Engineer: The target is the Myb/SANT-like domain-containing protein from Sesamum alatum: MWPDGYWYQCQFFYNSRWTREMEKTFVDALIEHARMGQFRVGCENRHAINCALRDVNKTHDTKVTYPLACSRVTKLHERLTVFMWVINRPNVVWNQNLRFVTAVDSVWREICREKKLARYYVNAYEDLLEELCMLFGVPVENEEAPPVEPPAEDAPLVAFGADAQPLEGWVDPAPVAIEGAPVIQSVVHVISDSSDSSSSL

The starting minibinder is: SPYERRMRRYAARAEDLEAQIKAVNEQIRALMDGGDLDDPDVQAQLQPLKAEDSRLHSQYLEVLAEAKADKARHQQ

Predicted complex (target, then binder):
């Protein structure tokens, strides 16, 4: 049996020093700074990251360091990138309304062989999808898709297909349009950011 | 039309499977968030839920594939 993506998330997203609750606090704080133009992919974002870090440490009584917080921003961006890549794979079904991604086992084997980090999303989801899209400036253009094509419905099969329509211009590191896709790069380029170590969007 | 009735049946079955997937996923996540993953009792509870989740996803994909194939035949 192929392990559930939630098992990988429990093992690798969180631990006793960085919990789901701490991450939500961190991301929410960063989003507020992004709305004020104080967090931009491609920039250092030292002030915004420090402010969000202080919120986490105060709220959860922890001592997370700035370098660790920077690593978390990088990891969050990587999670979004991987998730968006997964939902654009052939024969992957993305159910936005019920928040799961599914495919037959052979498809998952091939996907995970090509990109190991896709294991986080096997029959699972990115719980912070909307937040991460907002934070990193990726448009979310998909609507709730019906589970089966109604007689008057044409778009859901496209949304269930892995043809990248919902994620035009945002995909993994090698996607068709990510470099020439102004959607992700233009939003990310709003302020060249020196959270830089791995957030080179 | 017969086609429209079949499509409504596919949709109803998919929606039922979606609800079951949601419920099983909530149970899996609750066990993983609330339990020690090294605990044999937690693992014993997780194993049937993971099997049910896999079964439900397979059935869901089958319904979608059947609906897609039916649509293709009808449009010819």
């Amino acid at each position: 049996m192929w392990p559930d993506g939630y098992w990988y998330q429990c093992q690798f997203f969180y631990n006793s020093r960085w919990t789901r609750e701490m991450e939500k606090t961190f991301v929410d704080a960063l989003i507020e700074h992004a709305r004020m133009g104080q967090f931009r992919v491609g920039c250092e974002n030292r002030h915004a990251i420090n402010c969000a870090l202080r919120d986490v440490n105060k709220t959860h009584d922890t001592k997370v360091t700035y370098p660790l917080a920077c690593s978390r921003v990088t990891k969050l961006h990587e999670r979004l990138t991987v998730f968006m890549w997964v939902i654009n794979r052939p024969n992957v079904v993305w159910n936005q309304n019920l928040r799961f991604v599914t495919a037959v086992d052979s498809v998952w084997r091939e996907i995970c062989r090509e990109k190991k980090l896709a294991r986080y999303y096997v029959n699972a989801y990115e719980d912070l999808l909307e937040e991460l899209c907002m934070l990193f400036g990726v448009p979310v253009e998909n609507e709730e898709a019906p589970p089966v094509e109604p007689p008057a419905e044409d778009a859901p099969l496209v949304a269930f297909g892995a043809d990248a329509q919902p994620l035009e211009g945002w995909v993994d590191p090698a996607p068709v349009a990510i470099e020439g896709a102004p959607v992700i790069q233009s939003v990310v380029h709003v302020i060249s950011d020196s959270s830089d170590s791995s957030s080179s969007l | 039309s017969p086609y429209e009735r079949r499509m409504r049946r596919y949709a109803a079955r998919a929606e039922d499977l979606e609800a079951q997937i949601k419920a099983v996923n909530e149970q899996i996540r609750a066990l993983m968030d609330g339990g020690d993953l090294d605990d044999p009792d937690v693992q014993a509870q997780l194993q049937p839920l993971k099997a049910e989740d896999s079964r439900l996803h397979s059935q869901y994909l089958e319904v979608l594939a059947e609906a897609k194939a039916d649509k293709a035949r009808h449009q010819q």

Analyst: All structures and outcomes here are computed predictions, not measurements.

Engineer: The first trial is Ala11Val + Arg29Phe + His57Thr. Binder Ala11 has no stable contact. Arg29 touches target Tyr6 and forms a salt bridge with Asp127, near the like-charged Arg20. His57 rests on target Phe100, Thr102 and Asn123, hydrogen-bonding to Thr102.

Analyst: This is predicted to be strongly damaging, and no reliable binding mode emerges. Phenylalanine cannot form the salt bridge and threonine is shorter than histidine, so either loss could matter.

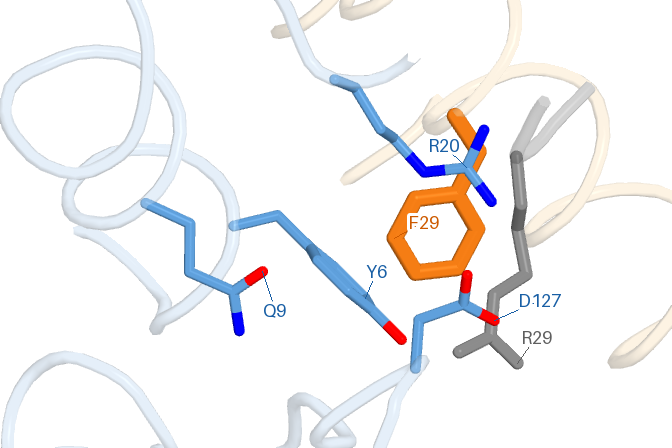
Arg29Phe is shown near target Tyr6, Arg20 and Asp127, with the old side chain gray, the new one orange and target residues blue. In every panel, a dashed line is a polar contact in that particular model; a bond that most other predictions lack is treated as absent in the text.

Engineer: What about Glu15Arg + Asp33Ile + Leu61Lys? Glu15 has no lasting partner, Asp33 grazes target Arg20, and Leu61 lies against target Thr102, Ala103 and Val104.

Analyst: The prediction is severely damaging, with the binder's placement uncertain. Lysine may be a poor fit because it brings charge to a largely nonpolar patch.

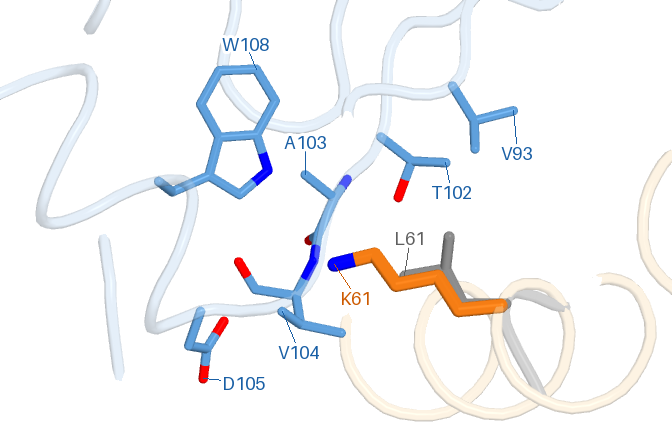
Leu61Lys is overlaid on the earlier pose beside target Thr102, Ala103 and Val104.

Engineer: Next is Glu18Thr + Asn25Asp + His57Glu. Glu18 hydrogen-bonds to target Asn95 and touches Leu98, Asn25 meets target Tyr6, and His57 sits by target Phe100 and Thr102.

Analyst: It is predicted to be very damaging, leaving no trustworthy pose. Threonine may not reach Asn95, while glutamate replaces histidine's flat ring with a negative charge.

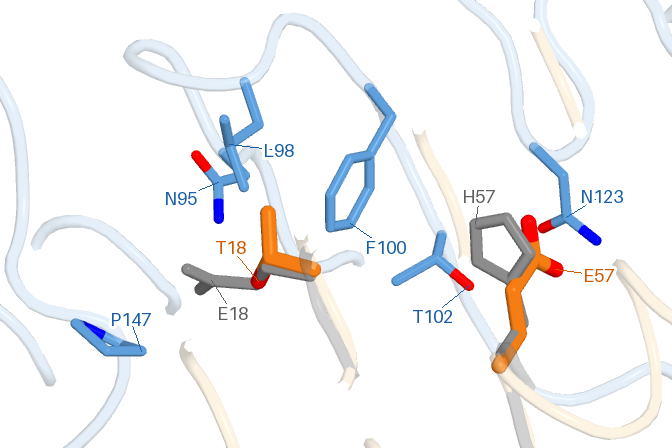
His57Glu and Glu18Thr are overlaid on the earlier pose near target Asn95, Leu98, Phe100 and Thr102.

Engineer: And Met7Phe + Met32Trp + Leu61Phe? Met7 makes no consistent contact, Met32 covers target Tyr6, Trp7 and Cys10, and Leu61 covers target Thr102 to Val104.

Analyst: The set is predicted to be highly damaging, and the complex is poorly defined. Rigid rings may be too bulky where aliphatic side chains fit.

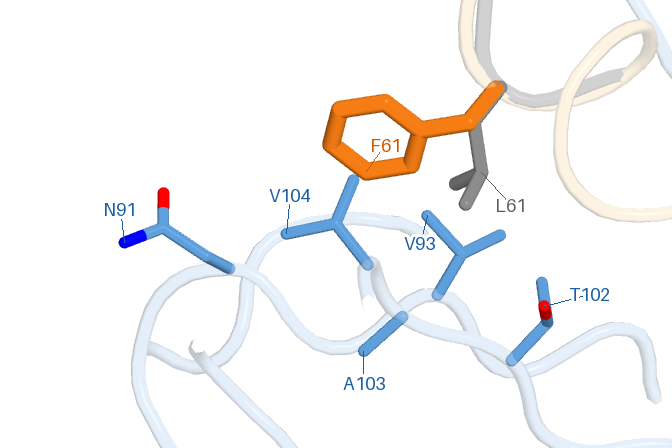
Leu61Phe is superimposed on the earlier pose by target Val93, Thr102 and Val104.

Engineer: How does Glu4Asp + Met32Gln + Asp33Arg fare? Glu4 has no regular partner, Met32 touches target Tyr6, Trp7 and Cys10, and Asp33 brushes target Arg20.

Analyst: It is predicted to be damaging. The binder shifts, and Gln32 keeps Tyr6 and Cys10 but loses Trp7. Arg33 pairs with target Asp127 yet presses against Arg20. Repulsion there, or a polar amide on a hydrophobic surface, may outweigh the new salt bridge.

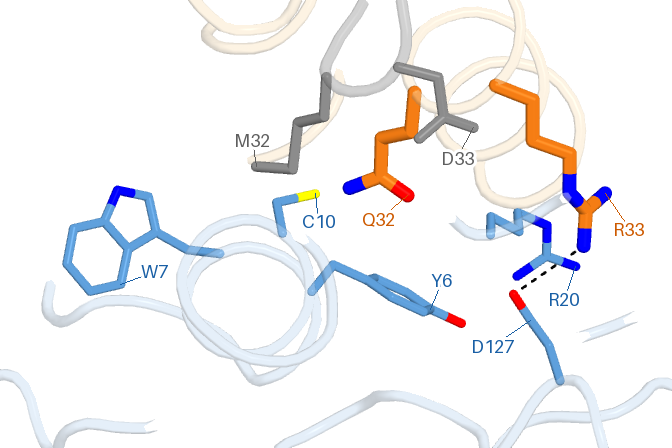
Met32Gln and Asp33Arg appear with target Tyr6, Trp7, Cys10, Arg20 and Asp127.

Engineer: Consider Glu18Gln + Leu61Ile + Leu64Val. Glu18 bonds to target Asn95, Leu61 meets target Thr102 to Val104, and Leu64 touches target Val93.

Analyst: Though conservative, these substitutions are predicted to be strongly damaging, with no dependable pose. Isoleucine and valine branch close to the backbone, which may alter packing and suits helices less well.

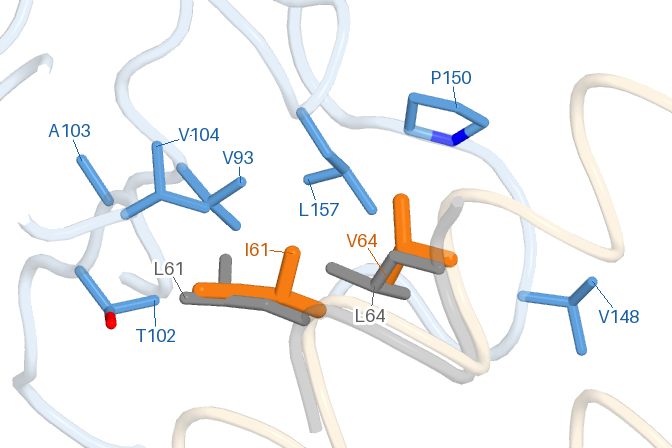
Leu61Ile and Leu64Val are drawn with target Val93, Thr102, Ala103 and Val104.

Engineer: What of Glu15Asp + Glu18Asp + Asp33Ala? Glu15 lacks a stable contact, Glu18 reaches target Asn95 and Leu98, and Asp33 skims target Arg20.

Analyst: The predicted effect is severely damaging, and the docking is unresolved. Asp18 keeps the charge but is a carbon shorter, so reach may matter there.

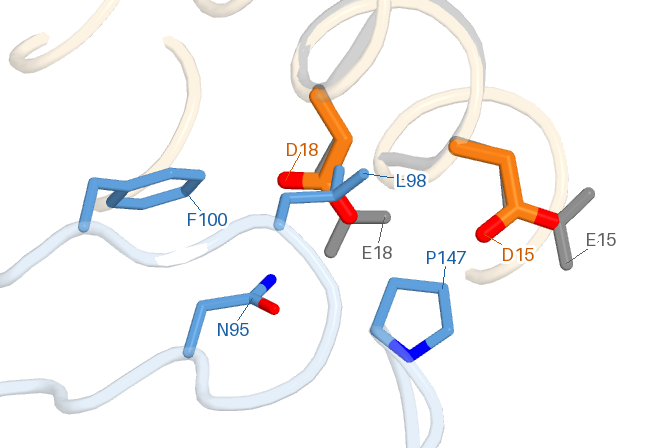
Glu18Asp and Glu15Asp are overlaid on the earlier pose near target Asn95, Leu98 and Phe100.

Engineer: Now Arg29Met + Leu64Val + Ala67Leu. Arg29 pairs with target Asp127, Leu64 leans on target Val93, and Ala67 has no firm contact.

Analyst: This is predicted to be damaging, and the binder's position is unclear. Losing the salt bridge or shortening the side chain beside Val93 could be responsible.

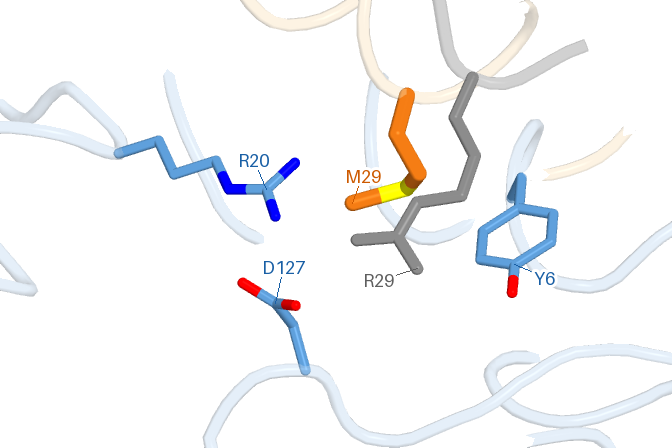
Arg29Met is shown with target Tyr6, Arg20 and Asp127.

Engineer: What happens with Glu15Val + Arg29Trp + Ala51Phe? Only Arg29 has stable contacts, with target Tyr6 and Asp127, close to Arg20.

Analyst: The combination is predicted to be damaging. In a shifted pose, Trp29 spreads over target Tyr6, Gln9, Arg20 and Asp127, Phe51 meets target Met1, and binder Leu64 gains target Phe160. The added packing may not repay the lost charge pair.

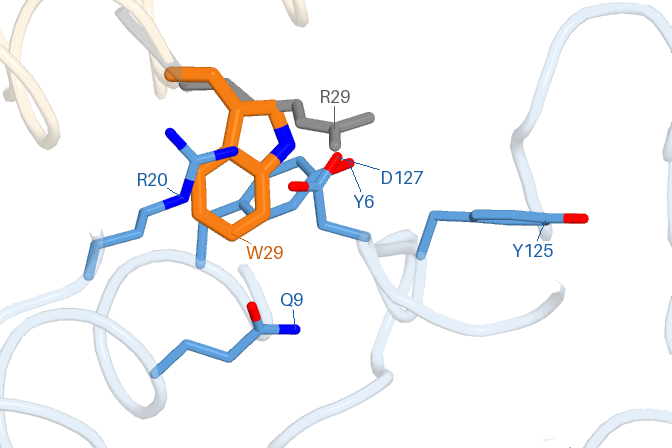
Arg29Trp appears by target Tyr6, Gln9, Arg20 and Asp127, with the old binder overlaid on the new pose.

Engineer: And Glu18Tyr + Arg29Met + Leu64Ala? The original residues engage target Asn95, Asp127 and Val93, respectively.

Analyst: That is predicted to be highly damaging, with no credible arrangement of the chains. A hydrogen bond, a salt bridge and a nonpolar contact are all at risk, so the cause cannot be singled out.

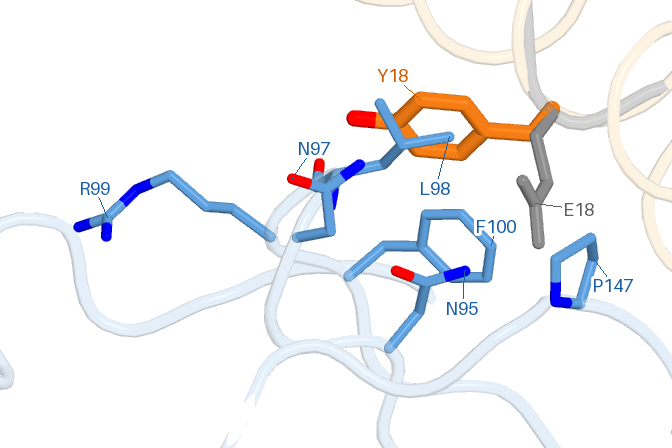
Glu18Tyr is superimposed on the earlier pose near target Asn95, Leu98 and Phe100.

Engineer: Next comes Ala51Arg + Tyr60Val + Lys71Tyr. Ala51 has no steady partner. Tyr60 hydrogen-bonds to target Asn95 and rests on Phe100 and Thr102, while Lys71 grazes target Glu153 and Asp154.

Analyst: The trial is predicted to be very damaging, and placement is unreliable. Valine offers neither tyrosine's ring nor its hydroxyl, which plausibly contributes.

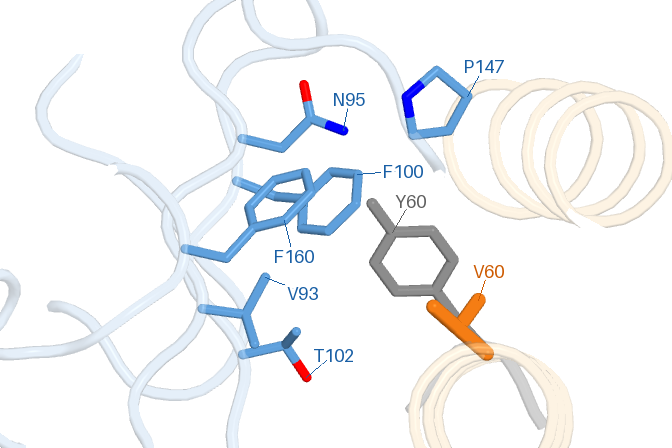
Tyr60Val is overlaid on the earlier pose by target Asn95, Phe100 and Thr102.

Engineer: How about Glu4Tyr + Asp33Thr + Tyr60Phe? Glu4 lacks a lasting contact, Asp33 brushes target Arg20, and Tyr60 meets target Asn95, Phe100 and Thr102.

Analyst: It is predicted to be strongly damaging, without a well-defined complex. Phenylalanine keeps the ring, hinting that the hydroxyl matters, though the other substitutions could be responsible.

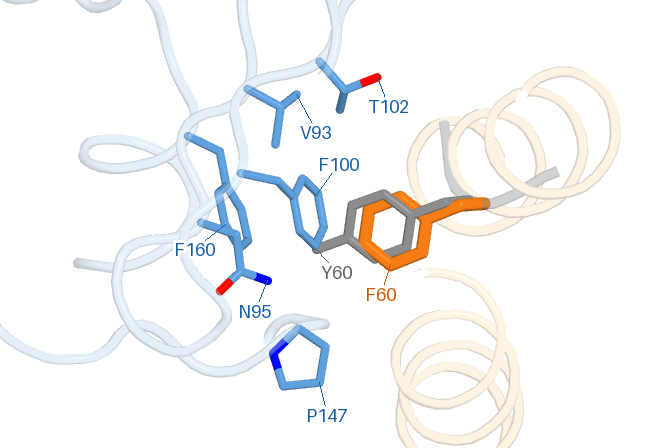
Tyr60Phe is superimposed on the earlier pose beside target Asn95, Phe100 and Thr102.

Engineer: Take Ala14Leu + Ile21Val + Lys50His. Ala14 skims target Val148, Ile21 rests on target Phe100, and Lys50 lightly touches target Met1, Asp4 and Trp7.

Analyst: The predicted result is damaging. The binder moves, and His50 hydrogen-bonds to target Asp4 and packs against Tyr6 and Trp7. Val21 keeps Phe100, while binder Arg29 leaves Tyr6. These contacts do not clearly explain the decline.

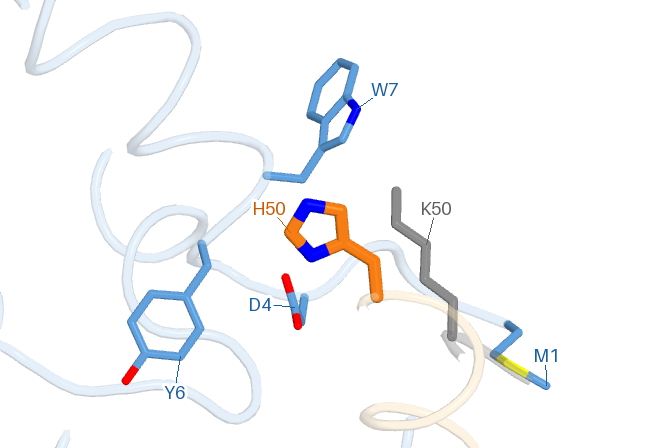
Lys50His is shown with target Met1, Asp4, Tyr6 and Trp7.

Engineer: What about Arg29Tyr + Asp33Met + Tyr60Leu? Arg29 pairs with target Asp127, Asp33 grazes target Arg20, and Tyr60 bonds to target Asn95.

Analyst: This is predicted to be severely damaging, with no convincing pose. Removing both the salt bridge and the Asn95 hydrogen bond is a plausible cause.

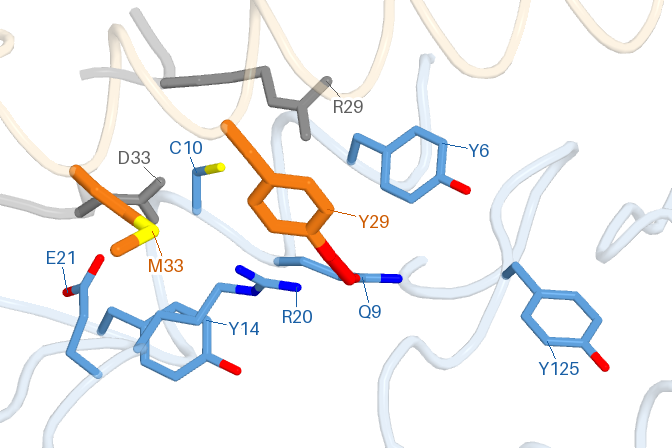
Arg29Tyr and Asp33Met are drawn near target Tyr6, Cys10 and Arg20.

Engineer: And Asn25Phe + Met32Leu + Lys50Phe? Asn25 touches target Tyr6, Met32 covers target Tyr6, Trp7 and Cys10, and Lys50 brushes target Met1, Asp4 and Trp7.

Analyst: The set is predicted to be strongly advantageous and becomes the current lead. In a shifted pose, Phe25 lies against target Tyr6, Leu32 against Cys10, and Phe50 against Asp4 and Trp7. Binder Gln43 gains Trp7, while Arg29 loses Tyr6. Nonpolar side chains probably suit this aromatic patch, though no substitution is isolated.

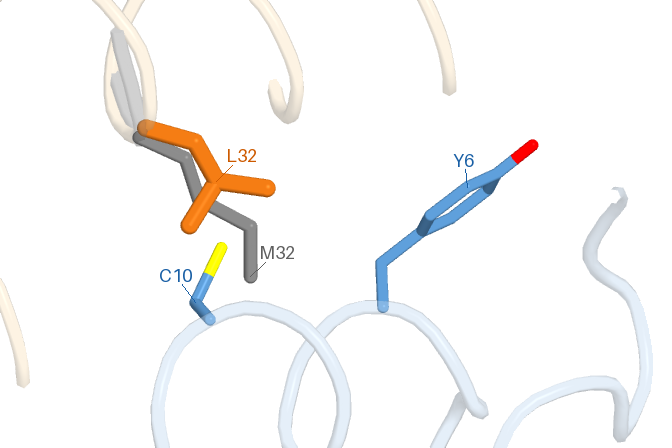
Met32Leu appears beside target Tyr6 and Cys10, with the old binder overlaid on the new pose.

Engineer: On that lead, what does Met7Gly + Leu61Gln + Leu64Tyr do? Met7 has no stable partner, Leu61 covers target Val93 and Thr102 to Val104, and Leu64 touches Val93.

Analyst: It is predicted to be highly damaging. The pose changes, with Gln61 bonding to the backbone of target Thr102 and Tyr64 adding target Gln185, Ser186, Val187 and Val190. Despite those gains, glutamine may suit the nonpolar patch poorly, and glycine may loosen the binder's first helix.

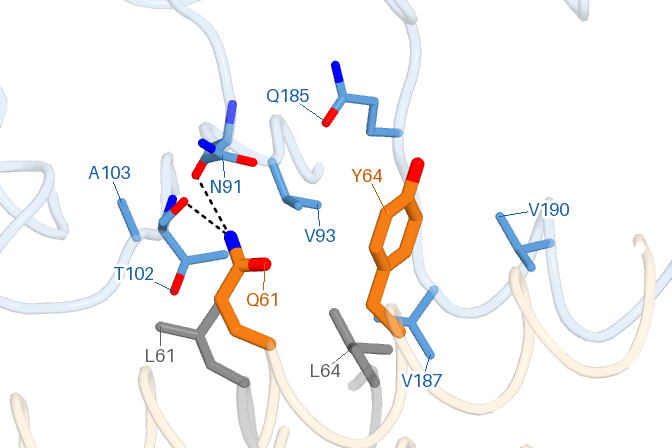
Leu61Gln and Leu64Tyr are shown with target Val93, Thr102, Gln185 and Val187.

Engineer: Then Ile28Tyr + Gln47Arg + Lys71Glu. Ile28 just reaches target Asp4, and the other two have no consistent contact in the current lead.

Analyst: This is predicted to be advantageous and is carried forward. The binder shifts, and Tyr28 hydrogen-bonds to target Asp4 while packing against Tyr6. Arg47 only grazes target Pro182, and Glu71 finds no stable partner. Tyrosine's ring and hydroxyl offer the likeliest explanation, though its effect is not isolated.

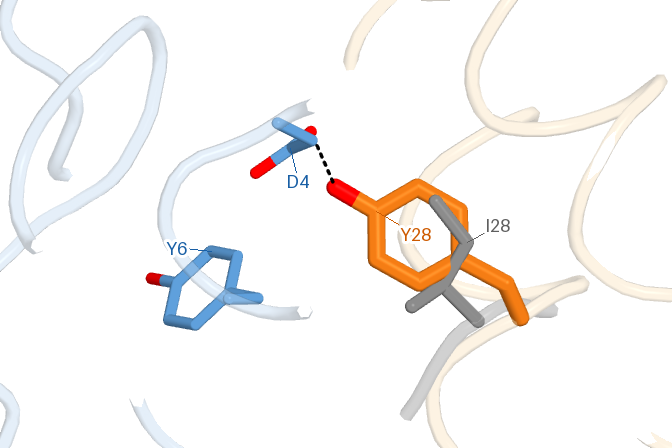
Ile28Tyr is drawn with target Asp4 and Tyr6.

Engineer: What about Tyr28Phe + Arg29Met + Leu61Ile? Tyr28 engages target Asp4 and Tyr6, Arg29 pairs with target Asp127, and Leu61 covers target Val93 and Thr102 to Val104.

Analyst: Against the current lead, this is predicted to be strongly damaging. The pose moves and Ile61 keeps the same partners, but the Asp4 hydrogen bond and Asp127 salt bridge disappear. Binder Leu32 and Leu46 also lose target Tyr6 and Trp7, respectively. The missing polar links may have held the binder in register.

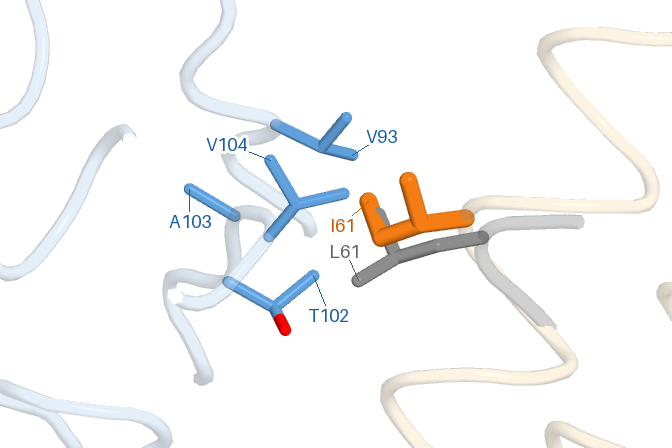
Leu61Ile appears by target Val93, Thr102, Ala103 and Val104, with the old binder overlaid on the new pose.

Engineer: Which design is best overall?

Analyst: The one carrying Asn25Phe + Ile28Tyr + Met32Leu + Gln47Arg + Lys50Phe + Lys71Glu, predicted to be far better than the start, with a confidently modelled interface: SPYERRMRRYAARAEDLEAQIKAVFEQYRALLDGGDLDDPDVQAQLRPLFAEDSRLHSQYLEVLAEAKADEARHQQ

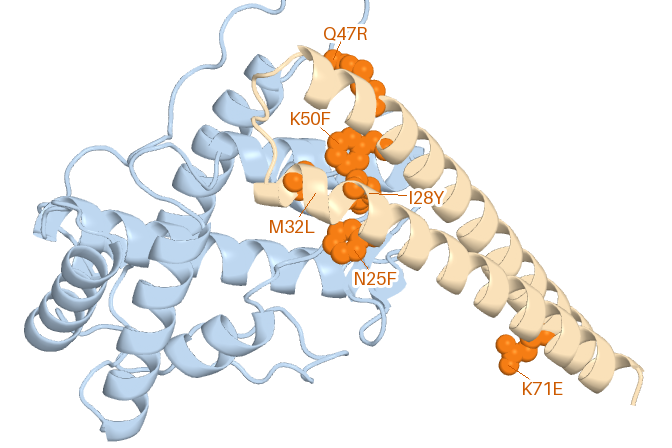
The whole final complex shows the target in pale blue, the binder in pale orange and the changed side chains as orange spheres.

Engineer: What does this target want from a binder?

Analyst: The predictions favor hydrophobic cover around target Tyr6, Trp7 and Cys10, with aromatic rings at binder positions 25 and 50, leucine at 32, and a tyrosine at 28 that also bonds to target Asp4. Beside that patch, they favor binder Arg29 and Asp33, which in the final model pair with target Asp127 and Arg20, respectively.

Along the target's strands, they favor keeping binder Glu18 and Tyr60 to hydrogen-bond with Asn95, His57 to bond with Thr102, Ile21 against Phe100, and leucines at 61 and 64 around Val93.

They disfavor removing those polar links, shortening Leu64, or giving position 61 a charged, polar, aromatic or beta-branched side chain. Extra contacts alone do not ensure a predicted gain. Because substitutions always come in groups, each preference at a single position remains an inference.